Changing a nanobody at its interface with a Deinococcus thioester hydrolase

The starting design is a nanobody that sits across several strands and two loops of its target, an acyl-CoA thioester hydrolase from Deinococcus.

Target: MTPAPTPPLDIDWSGAHTTEIQVRFGDVDSLGHVNNVAYAQYLEIARVAYMEALRERGITFTMVVARLEVDYVREVKLRERVTVELAPTRLGASSFDFHYRVLADGVVAAAARTVQVNVEPSERRPRPLPEDLRRALERDLK

Starting nanobody: EVQLVESGGGLVQAGGSLRLSCVASGISLSYRILAWYRQPPGNERDWVATISEIGKFYADSVKGRFTVSRDNAKNTLYLQMNSLEPEDTATYYCWDDEEQIWGQGTLVTVSS

Predicted structure:
């Protein structure tokens, strides 16, 4: 059974965190298009950039990605300029969502959502978001 | 309105078993972080078990005896409790991480 799709959020992407992606030859399949797996890597690059900026502000946390959803809108070619926009969109007690757009030459190529879970480092058990992390995510919440 | 409703509690002899249920309305339990907690008489609420996409987790006091699971078709979270001990006597609550809500609880009494 396929779960009902989450309705697209009407996100105001202005001011959203943006990451430029260097598309590599190894990302491209024999048909000249970026492999579907590479999109997840681009999302990860954007996610790591966002989270590392928080760590540079002294916010300490350990997280794992529990869920990844990607809607592929159009193919991306090697020479296209790729960017990823990222915004936090939901906070729970121990988890939070990011929504993403992958843009190729300014046109949406994919939309995505990840669920991140704050975890106890040694046991990887879900634990409530530290308050400084919660506040930082709330500031950027769309 | 989002609600969690626990059931299946009752009186059971030491060494016995019970299965608790938590039925959700207003939300789907699929893919969520869900937990069971318990509150022994006169004590604070203690974590028992968590089910999530990244695994199932148990408090040391219940490992090997309790199993958490969910049935997405019935929108229900379960706690299977085996080899019950008098120390397991408590009101058991289910918890949803995303909505940050509790159920109303179901009482389990384990007699010696």
């Amino acid at each position: 059974m396929t779960p009902a799709p989450t309705p697209p959020l009407d996100i105001d992407w202005s001011g959203a965190h943006t990451t430029e992606i260097q598309v590599r030859f190894g990302d491209v399949d024999s048909l000249g298009h970026v492999n579907n797996v590479a999109y997840a890597q681009y999302l990860e690059i954007a996610r790591v950039a966002y989270m590392e900026a928080l760590r540079e502000r002294g916010i300490t946390f350990t997280m794992v990605v529990a869920r990844l959803e990607v809607d592929y809108v159009r193919e991306v070619k090697l020479r296209e300029r790729v960017t990823v926009e990222l915004a936090p969109t939901r906070l729970g007690a121990s988890s939070f969502d990011f929504h993403y757009r992958v843009l190729a030459d300014g046109v949406v190529a994919a939309a995505a959502r990840t669920v991140q879970v704050n975890v106890e480092p040694s046991e990887r058990r879900p634990r409530p978001l530290p308050e400084d992390l919660r506040r930082a995510l709330e500031r950027d919440l769309k | 309105e989002v609600q969690l409703v626990e059931s299946g509690g009752g009186l059971v002899q030491a060494g016995g078993s019970l299965r608790l249920s938590c039925v959700a309305s207003g939300i789907s339990l699929s893919y969520r972080i869900l937990a069971w907690y318990r509150q022994p008489p006169g004590n604070e609420r203690d974590w028992v078990a968590t089910i999530s996409e990244i695994g199932k987790f148990y408090a040391d006091s219940v490992k090997g005896r309790f199993t958490v699971s969910r049935d997405n078709a019935k929108n229900t979270l379960y706690l299977q409790m085996n080899s019950l001990e008098p120390e397991d006597t408590a009101t058991y609550y289910c918890w949803d991480d995303e909505e940050q809500i509790w159920g109303q609880g179901t009482l389990v009494t384990v007699s010696s």

Numbering runs sequentially along each chain, not by an antibody scheme. The binder's CDR3 meets the target's Gly92 to Ser94 loop and nearby Arg90. CDR1 and CDR2 cover a nonpolar patch formed by target Val64, Ala66, Val117 and Pro126, bordered by arginines. All structures and effects described here are model predictions, untested by experiment.

Round 1 changes the binder by Phe57Asp and Glu98Leu. Phe57 lies against target Arg124, Arg125 and Pro126, and Glu98 forms a salt bridge with target Arg90. The modelled interface deteriorates sharply, leaving no reliable pose. Losing the ring's packing, the charge pair or both could be responsible.

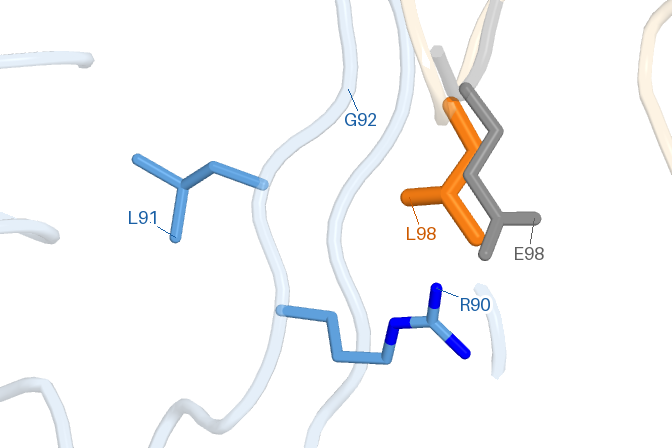
Glu98Leu is shown with the old side chain gray, the new one orange, and target Arg90, Leu91 and Gly92 blue. Throughout, dashed lines are the polar contacts of just the one model drawn; the description keeps to bonds found in a majority of the models.

Round 2 tries Tyr31Phe, Glu53Arg and Ile54Ala. On the target, Tyr31 touches Arg67, Glu53 touches Ala66, and Ile54 covers Val64, Ala66 and Pro126. The set is computed to be highly unfavorable, and the binder cannot be placed with confidence. Alanine may leave the nonpolar patch underfilled, while arginine may repel target Arg67.

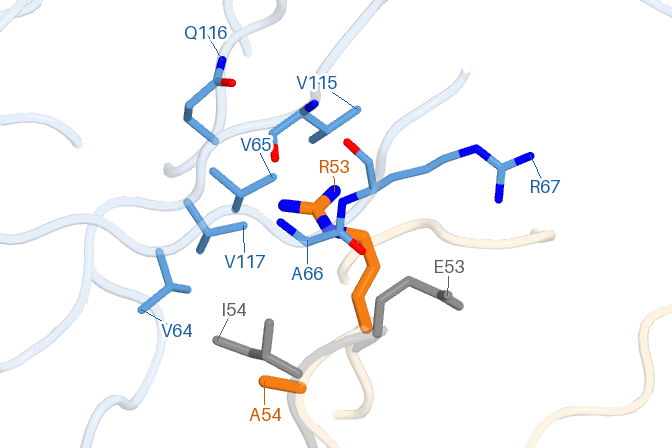
Ile54Ala and Glu53Arg are overlaid on the earlier pose, beside target Val64, Ala66, Arg67 and Val117.

Round 3 pairs Phe57Ile with Asp97Phe. Phe57 rests on the target's Arg124 to Pro126 stretch, while binder Asp97 hydrogen-bonds to the backbone of target Ala93, Ser94 and Ser95 and to both serine hydroxyls. The pair is expected to reduce affinity greatly. No dependable pose emerges, plausibly because phenylalanine cannot replace a carboxylate's hydrogen bonds.

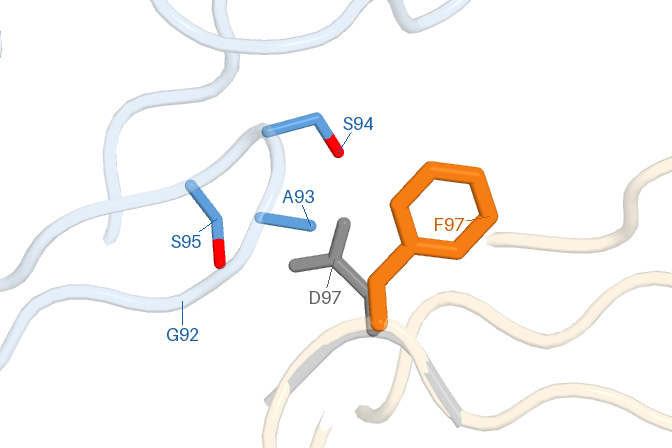
Asp97Phe is laid onto the earlier pose at target Gly92 to Ser95.

Round 4 combines Ile33Ala, where isoleucine contacts target Val117 and Pro126, with Asp97Tyr at the hydrogen-bonded loop. The modelled interface deteriorates severely and the pose becomes uncertain. Alanine offers less nonpolar surface, and tyrosine is probably too bulky to stand in for aspartate.

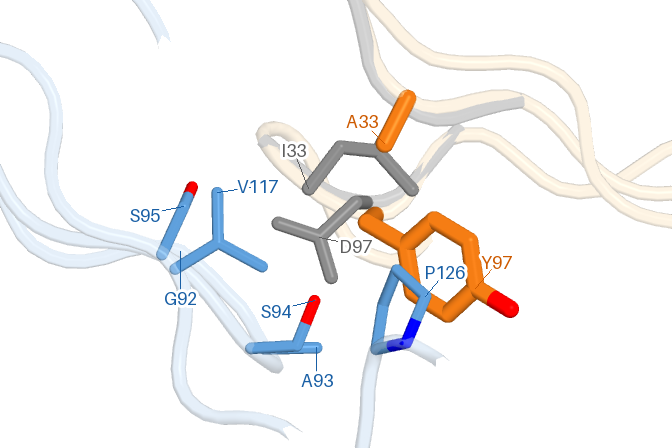
Asp97Tyr and Ile33Ala are superimposed on the earlier pose, with target Gly92 to Ser95, Val117 and Pro126.

In round 5, Glu98Tyr replaces the partner of target Arg90, and Gln100Gly removes a side chain lying on target Gly92 and Ala93. This is computed to be very unfavorable, with no settled placement. Besides the lost salt bridge, glycine may cost packing and loosen CDR3.

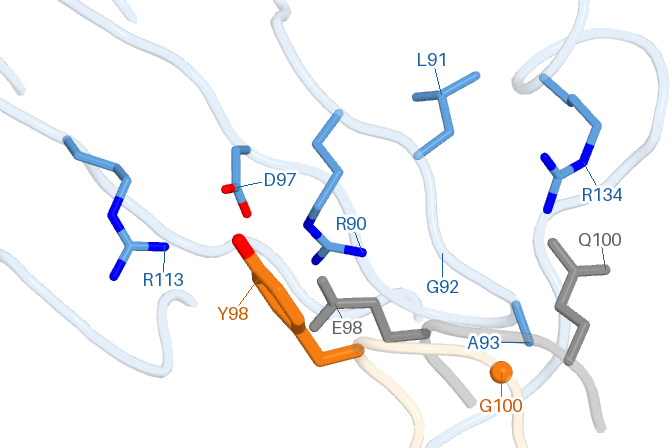
Glu98Tyr and Gln100Gly appear near target Arg90, Gly92, Ala93 and Arg113.

Round 6 makes Arg32Gly and Glu53Ile. Binder Arg32 sits near the like charge of target Arg90, and Glu53 touches target Ala66. The changes are expected to reduce affinity. Ile53 keeps the Ala66 contact, while Gly32 has no consistent partner. Removing a repulsion ought to help, so the contacts leave this result unexplained.

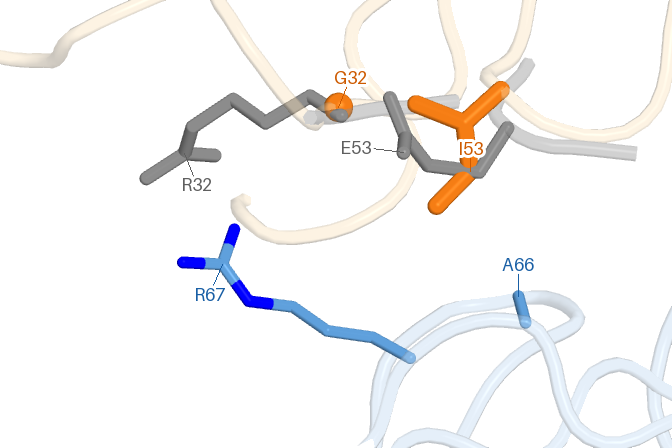
Glu53Ile and Arg32Gly are drawn with target Ala66 and Arg67.

Round 7 introduces Glu53Tyr, next to target Ala66, and Asp97Leu, in the hydrogen-bond network with target Ala93 to Ser95. The modelled interface deteriorates greatly, and no trustworthy pose remains. Leucine resembles aspartate in shape, which suggests that polarity matters here, although the tyrosine may contribute.

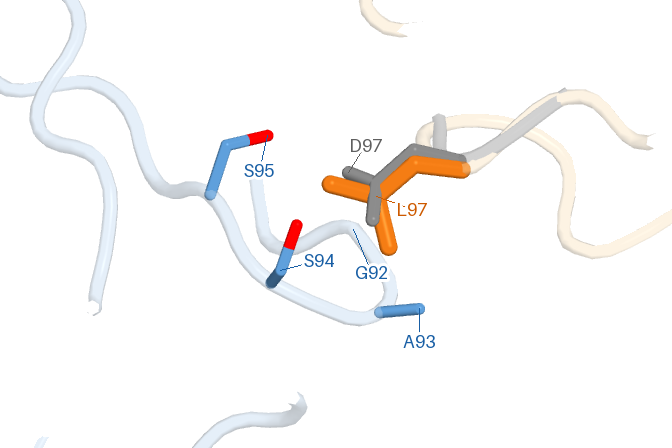
Asp97Leu is overlaid on the earlier pose against target Gly92 to Ser95.

Round 8, still working from the starting design, makes Ile33Leu, Glu98Arg and Glu99Asp. Ile33 touches target Val117 and Pro126, Glu98 pairs with target Arg90, and Glu99 has no stable contact. The modelled interface improves, and all three changes are carried forward. Leu33 rests on Pro126, and Asp99 takes over the salt bridge to Arg90. Arg98 makes a backbone hydrogen bond to Arg90 and a salt bridge to the target's own Asp97. These pairings may outweigh its closeness to the positive target Arg90 and Arg113, but no change can be credited alone.

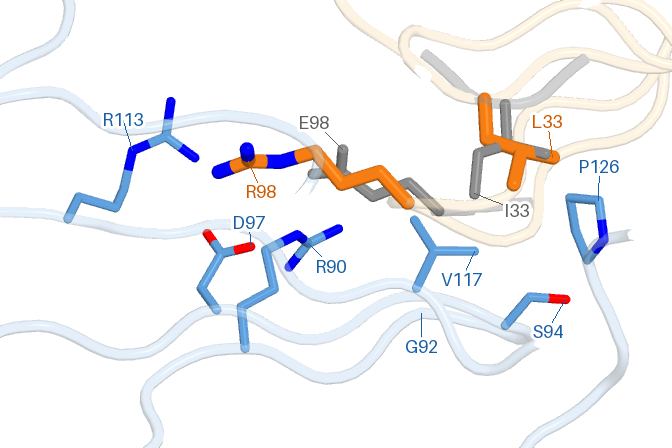
Glu98Arg and Ile33Leu are shown with target Arg90, Asp97, Arg113, Val117 and Pro126.

Round 9 applies Tyr31Phe, Ile54Thr and Asp97Thr to this new best design so far. The old residues meet target Arg67, the nonpolar patch and Ala93 to Ser95, respectively. The combination is computed to be strongly unfavorable and yields no clear pose. Threonine may be too polar for the patch and a poor substitute for a carboxylate at the loop.

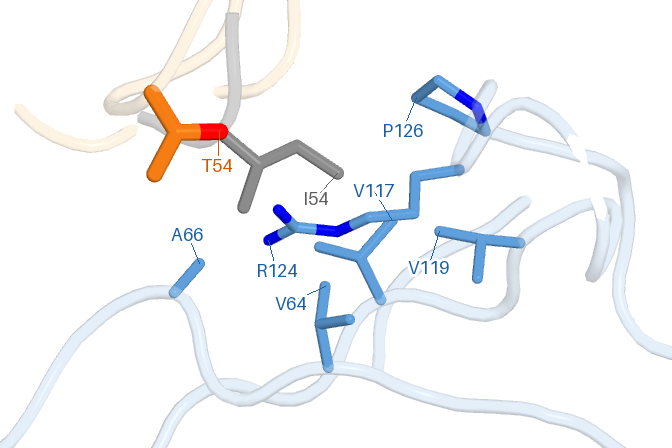
Ile54Thr is laid onto the earlier pose among target Val64, Ala66, Val117 and Pro126.

Round 10 tests Asp97His and Gln100His, replacing the residues that hydrogen-bond to and lean on the target's Gly92 to Ser95 segment. They are expected to reduce affinity substantially, and the binder's placement is unresolved. Histidine's larger ring probably cannot reproduce aspartate's bonding geometry.

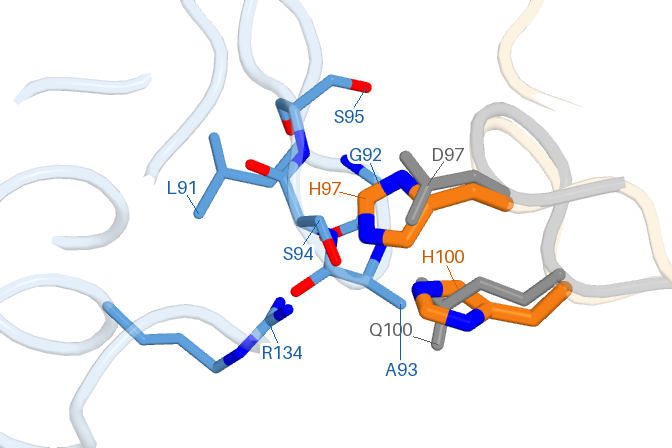
Asp97His and Gln100His are superimposed on the earlier pose, near target Leu91 to Ser95 and Arg134.

Round 11 brings Thr50Ile and Gln100Ile. Thr50 only grazes target Pro126, and Gln100 lies on target Gly92 and Ala93. The pair is computed to be favorable, and both join the best design so far. Ile50 brushes target Arg125 and Pro126, Ile100 keeps the glutamine's partners, and binder Glu53 trades target Ala66 for a salt bridge with Arg67. Better nonpolar packing or that new charge pair could explain the gain.

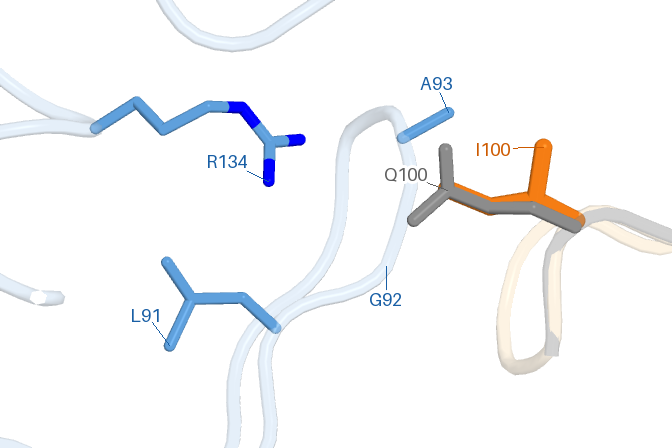
Gln100Ile appears beside target Leu91, Gly92, Ala93 and Arg134.

Round 12 tries Ser28Phe and Ile100Val. At this stage Ser28 touches target Pro3, and Ile100 covers target Gly92 and Ala93. The modelled interface deteriorates markedly. Phe28 finds no lasting contact and Val100 reaches only Ala93, so lost packing at either site is a likely cause.

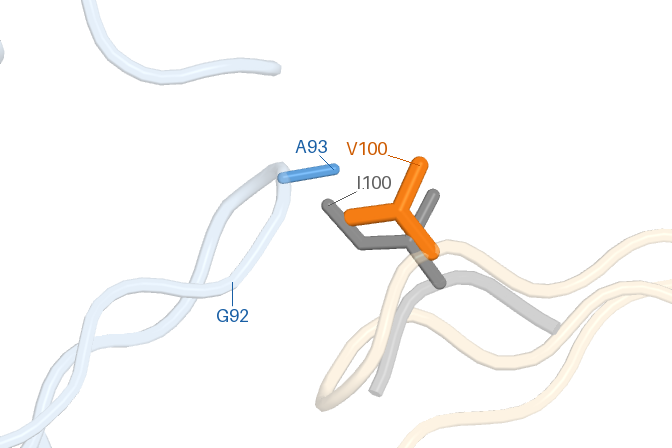
Ile100Val is drawn against target Gly92 and Ala93.

In round 13, Tyr31Leu and Phe57Leu replace the rings resting on target Arg67 and on target Arg124 to Pro126. This is expected to reduce affinity steeply, and no convincing pose is found. Flat rings can stack against arginine and proline, which leucine presumably does less well.

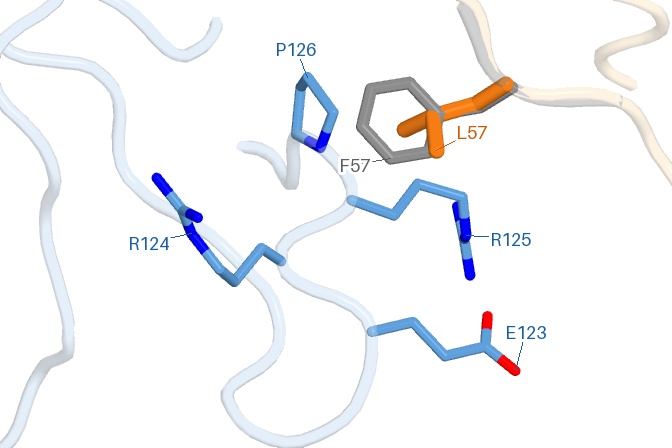
Phe57Leu is overlaid on the earlier pose along target Glu123 to Pro126.

Round 14 makes Ser30Lys and Lys56Ile, at binder positions without any persistent target contact. The changes are expected to enhance affinity, and both are kept. Neither new residue engages the target consistently, so the contacts do not account for the gain.

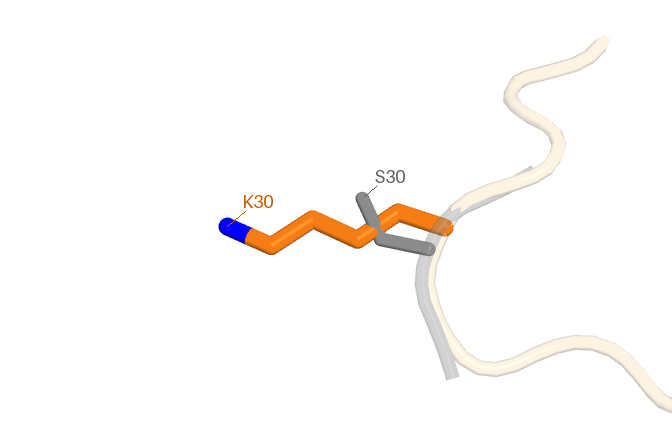
Ser30Lys is shown with no target residue near enough to draw.

Round 15 combines Ile54Leu, Phe57Tyr and Arg98Asp. Ile54 covers the nonpolar patch, Phe57 lies along target Arg124 to Pro126, and Arg98 engages target Arg90 and Asp97. Against the best design so far, the set is computed to be highly unfavorable. Leu54 loses Pro126, and Tyr57 swaps packing on Arg124 for a hydrogen bond to its backbone. Asp98 bridges to target Arg90 instead of Asp97 and bonds to target Ser95, while binder Asp97 loses its bonds to that serine. The new polar contacts apparently fail to repay what is disturbed.

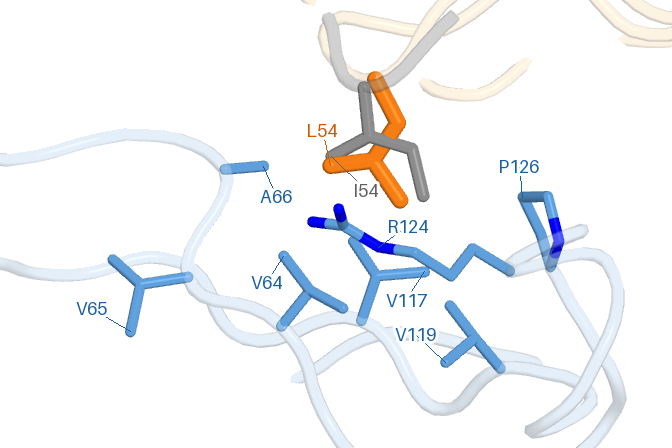
Ile54Leu appears among target Val64, Ala66, Val117 and Pro126.

Round 16 tests Asp97Thr and Arg98Trp, where the old residues hold target Ala93 to Ser95 and target Arg90 and Asp97, respectively. The modelled interface deteriorates drastically, without a credible pose. Removing both the carboxylate and the neighboring salt bridge probably weakens CDR3's modelled grip.

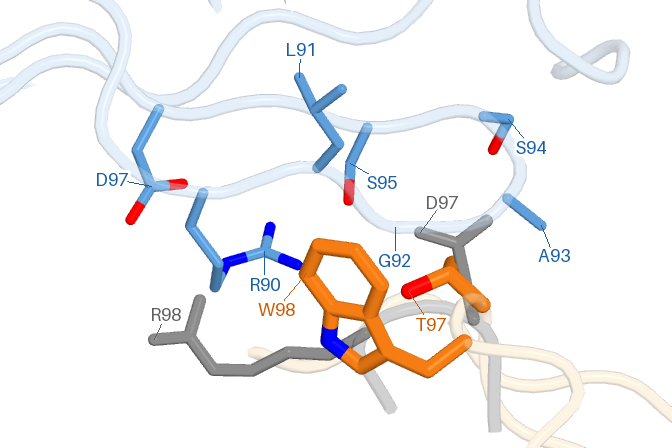
Arg98Trp and Asp97Thr are laid onto the earlier pose, with target Arg90 to Ser95 and Asp97.

The best design overall comes from round 14 and carries Ser30Lys, Ile33Leu, Thr50Ile, Lys56Ile, Glu98Arg, Glu99Asp and Gln100Ile. It is computed to be far more favorable than the start, with a confidently predicted interface.

Final nanobody: EVQLVESGGGLVQAGGSLRLSCVASGISLKYRLLAWYRQPPGNERDWVAIISEIGIFYADSVKGRFTVSRDNAKNTLYLQMNSLEPEDTATYYCWDDRDIIWGQGTLVTVSS

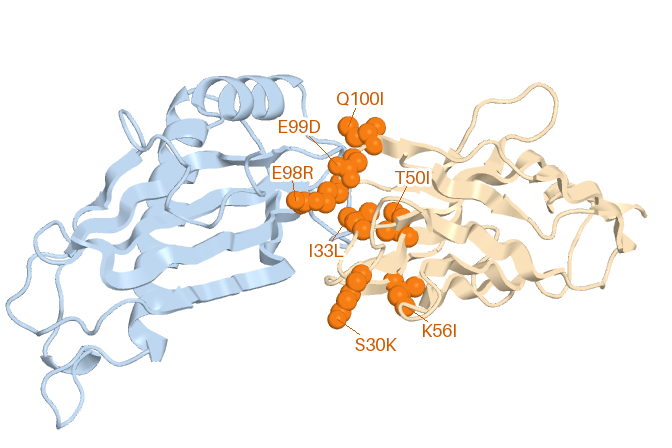
The whole final complex shows the target in pale blue and the binder in pale orange, with side chains that differ from the start as orange spheres.

For this target, the predictions favor a binder with aspartate at position 97, hydrogen-bonded to target Ala93 to Ser95. Every variant replacing it fares much worse, though always alongside other changes. Nearby they favor Arg98, which reaches target Asp97, and Ile100, which spans target Gly92 and Ala93. Binder Asp99 is retained, but its salt bridge is not evident in the final interface.

Elsewhere the predictions favor aliphatic Leu33 and Ile54 on the nonpolar patch, aromatic Phe57 along target Arg124 to Pro126, Trp47 and Ile50 against target Arg125, and aromatic Tyr31 with acidic Glu53 at target Arg67. As far as grouped changes allow a conclusion, they argue against shrinking these packing residues, making binder positions 54 or 57 more polar, putting an uncharged bulky residue at 98, or gaining new hydrogen bonds at the expense of those made by binder Asp97.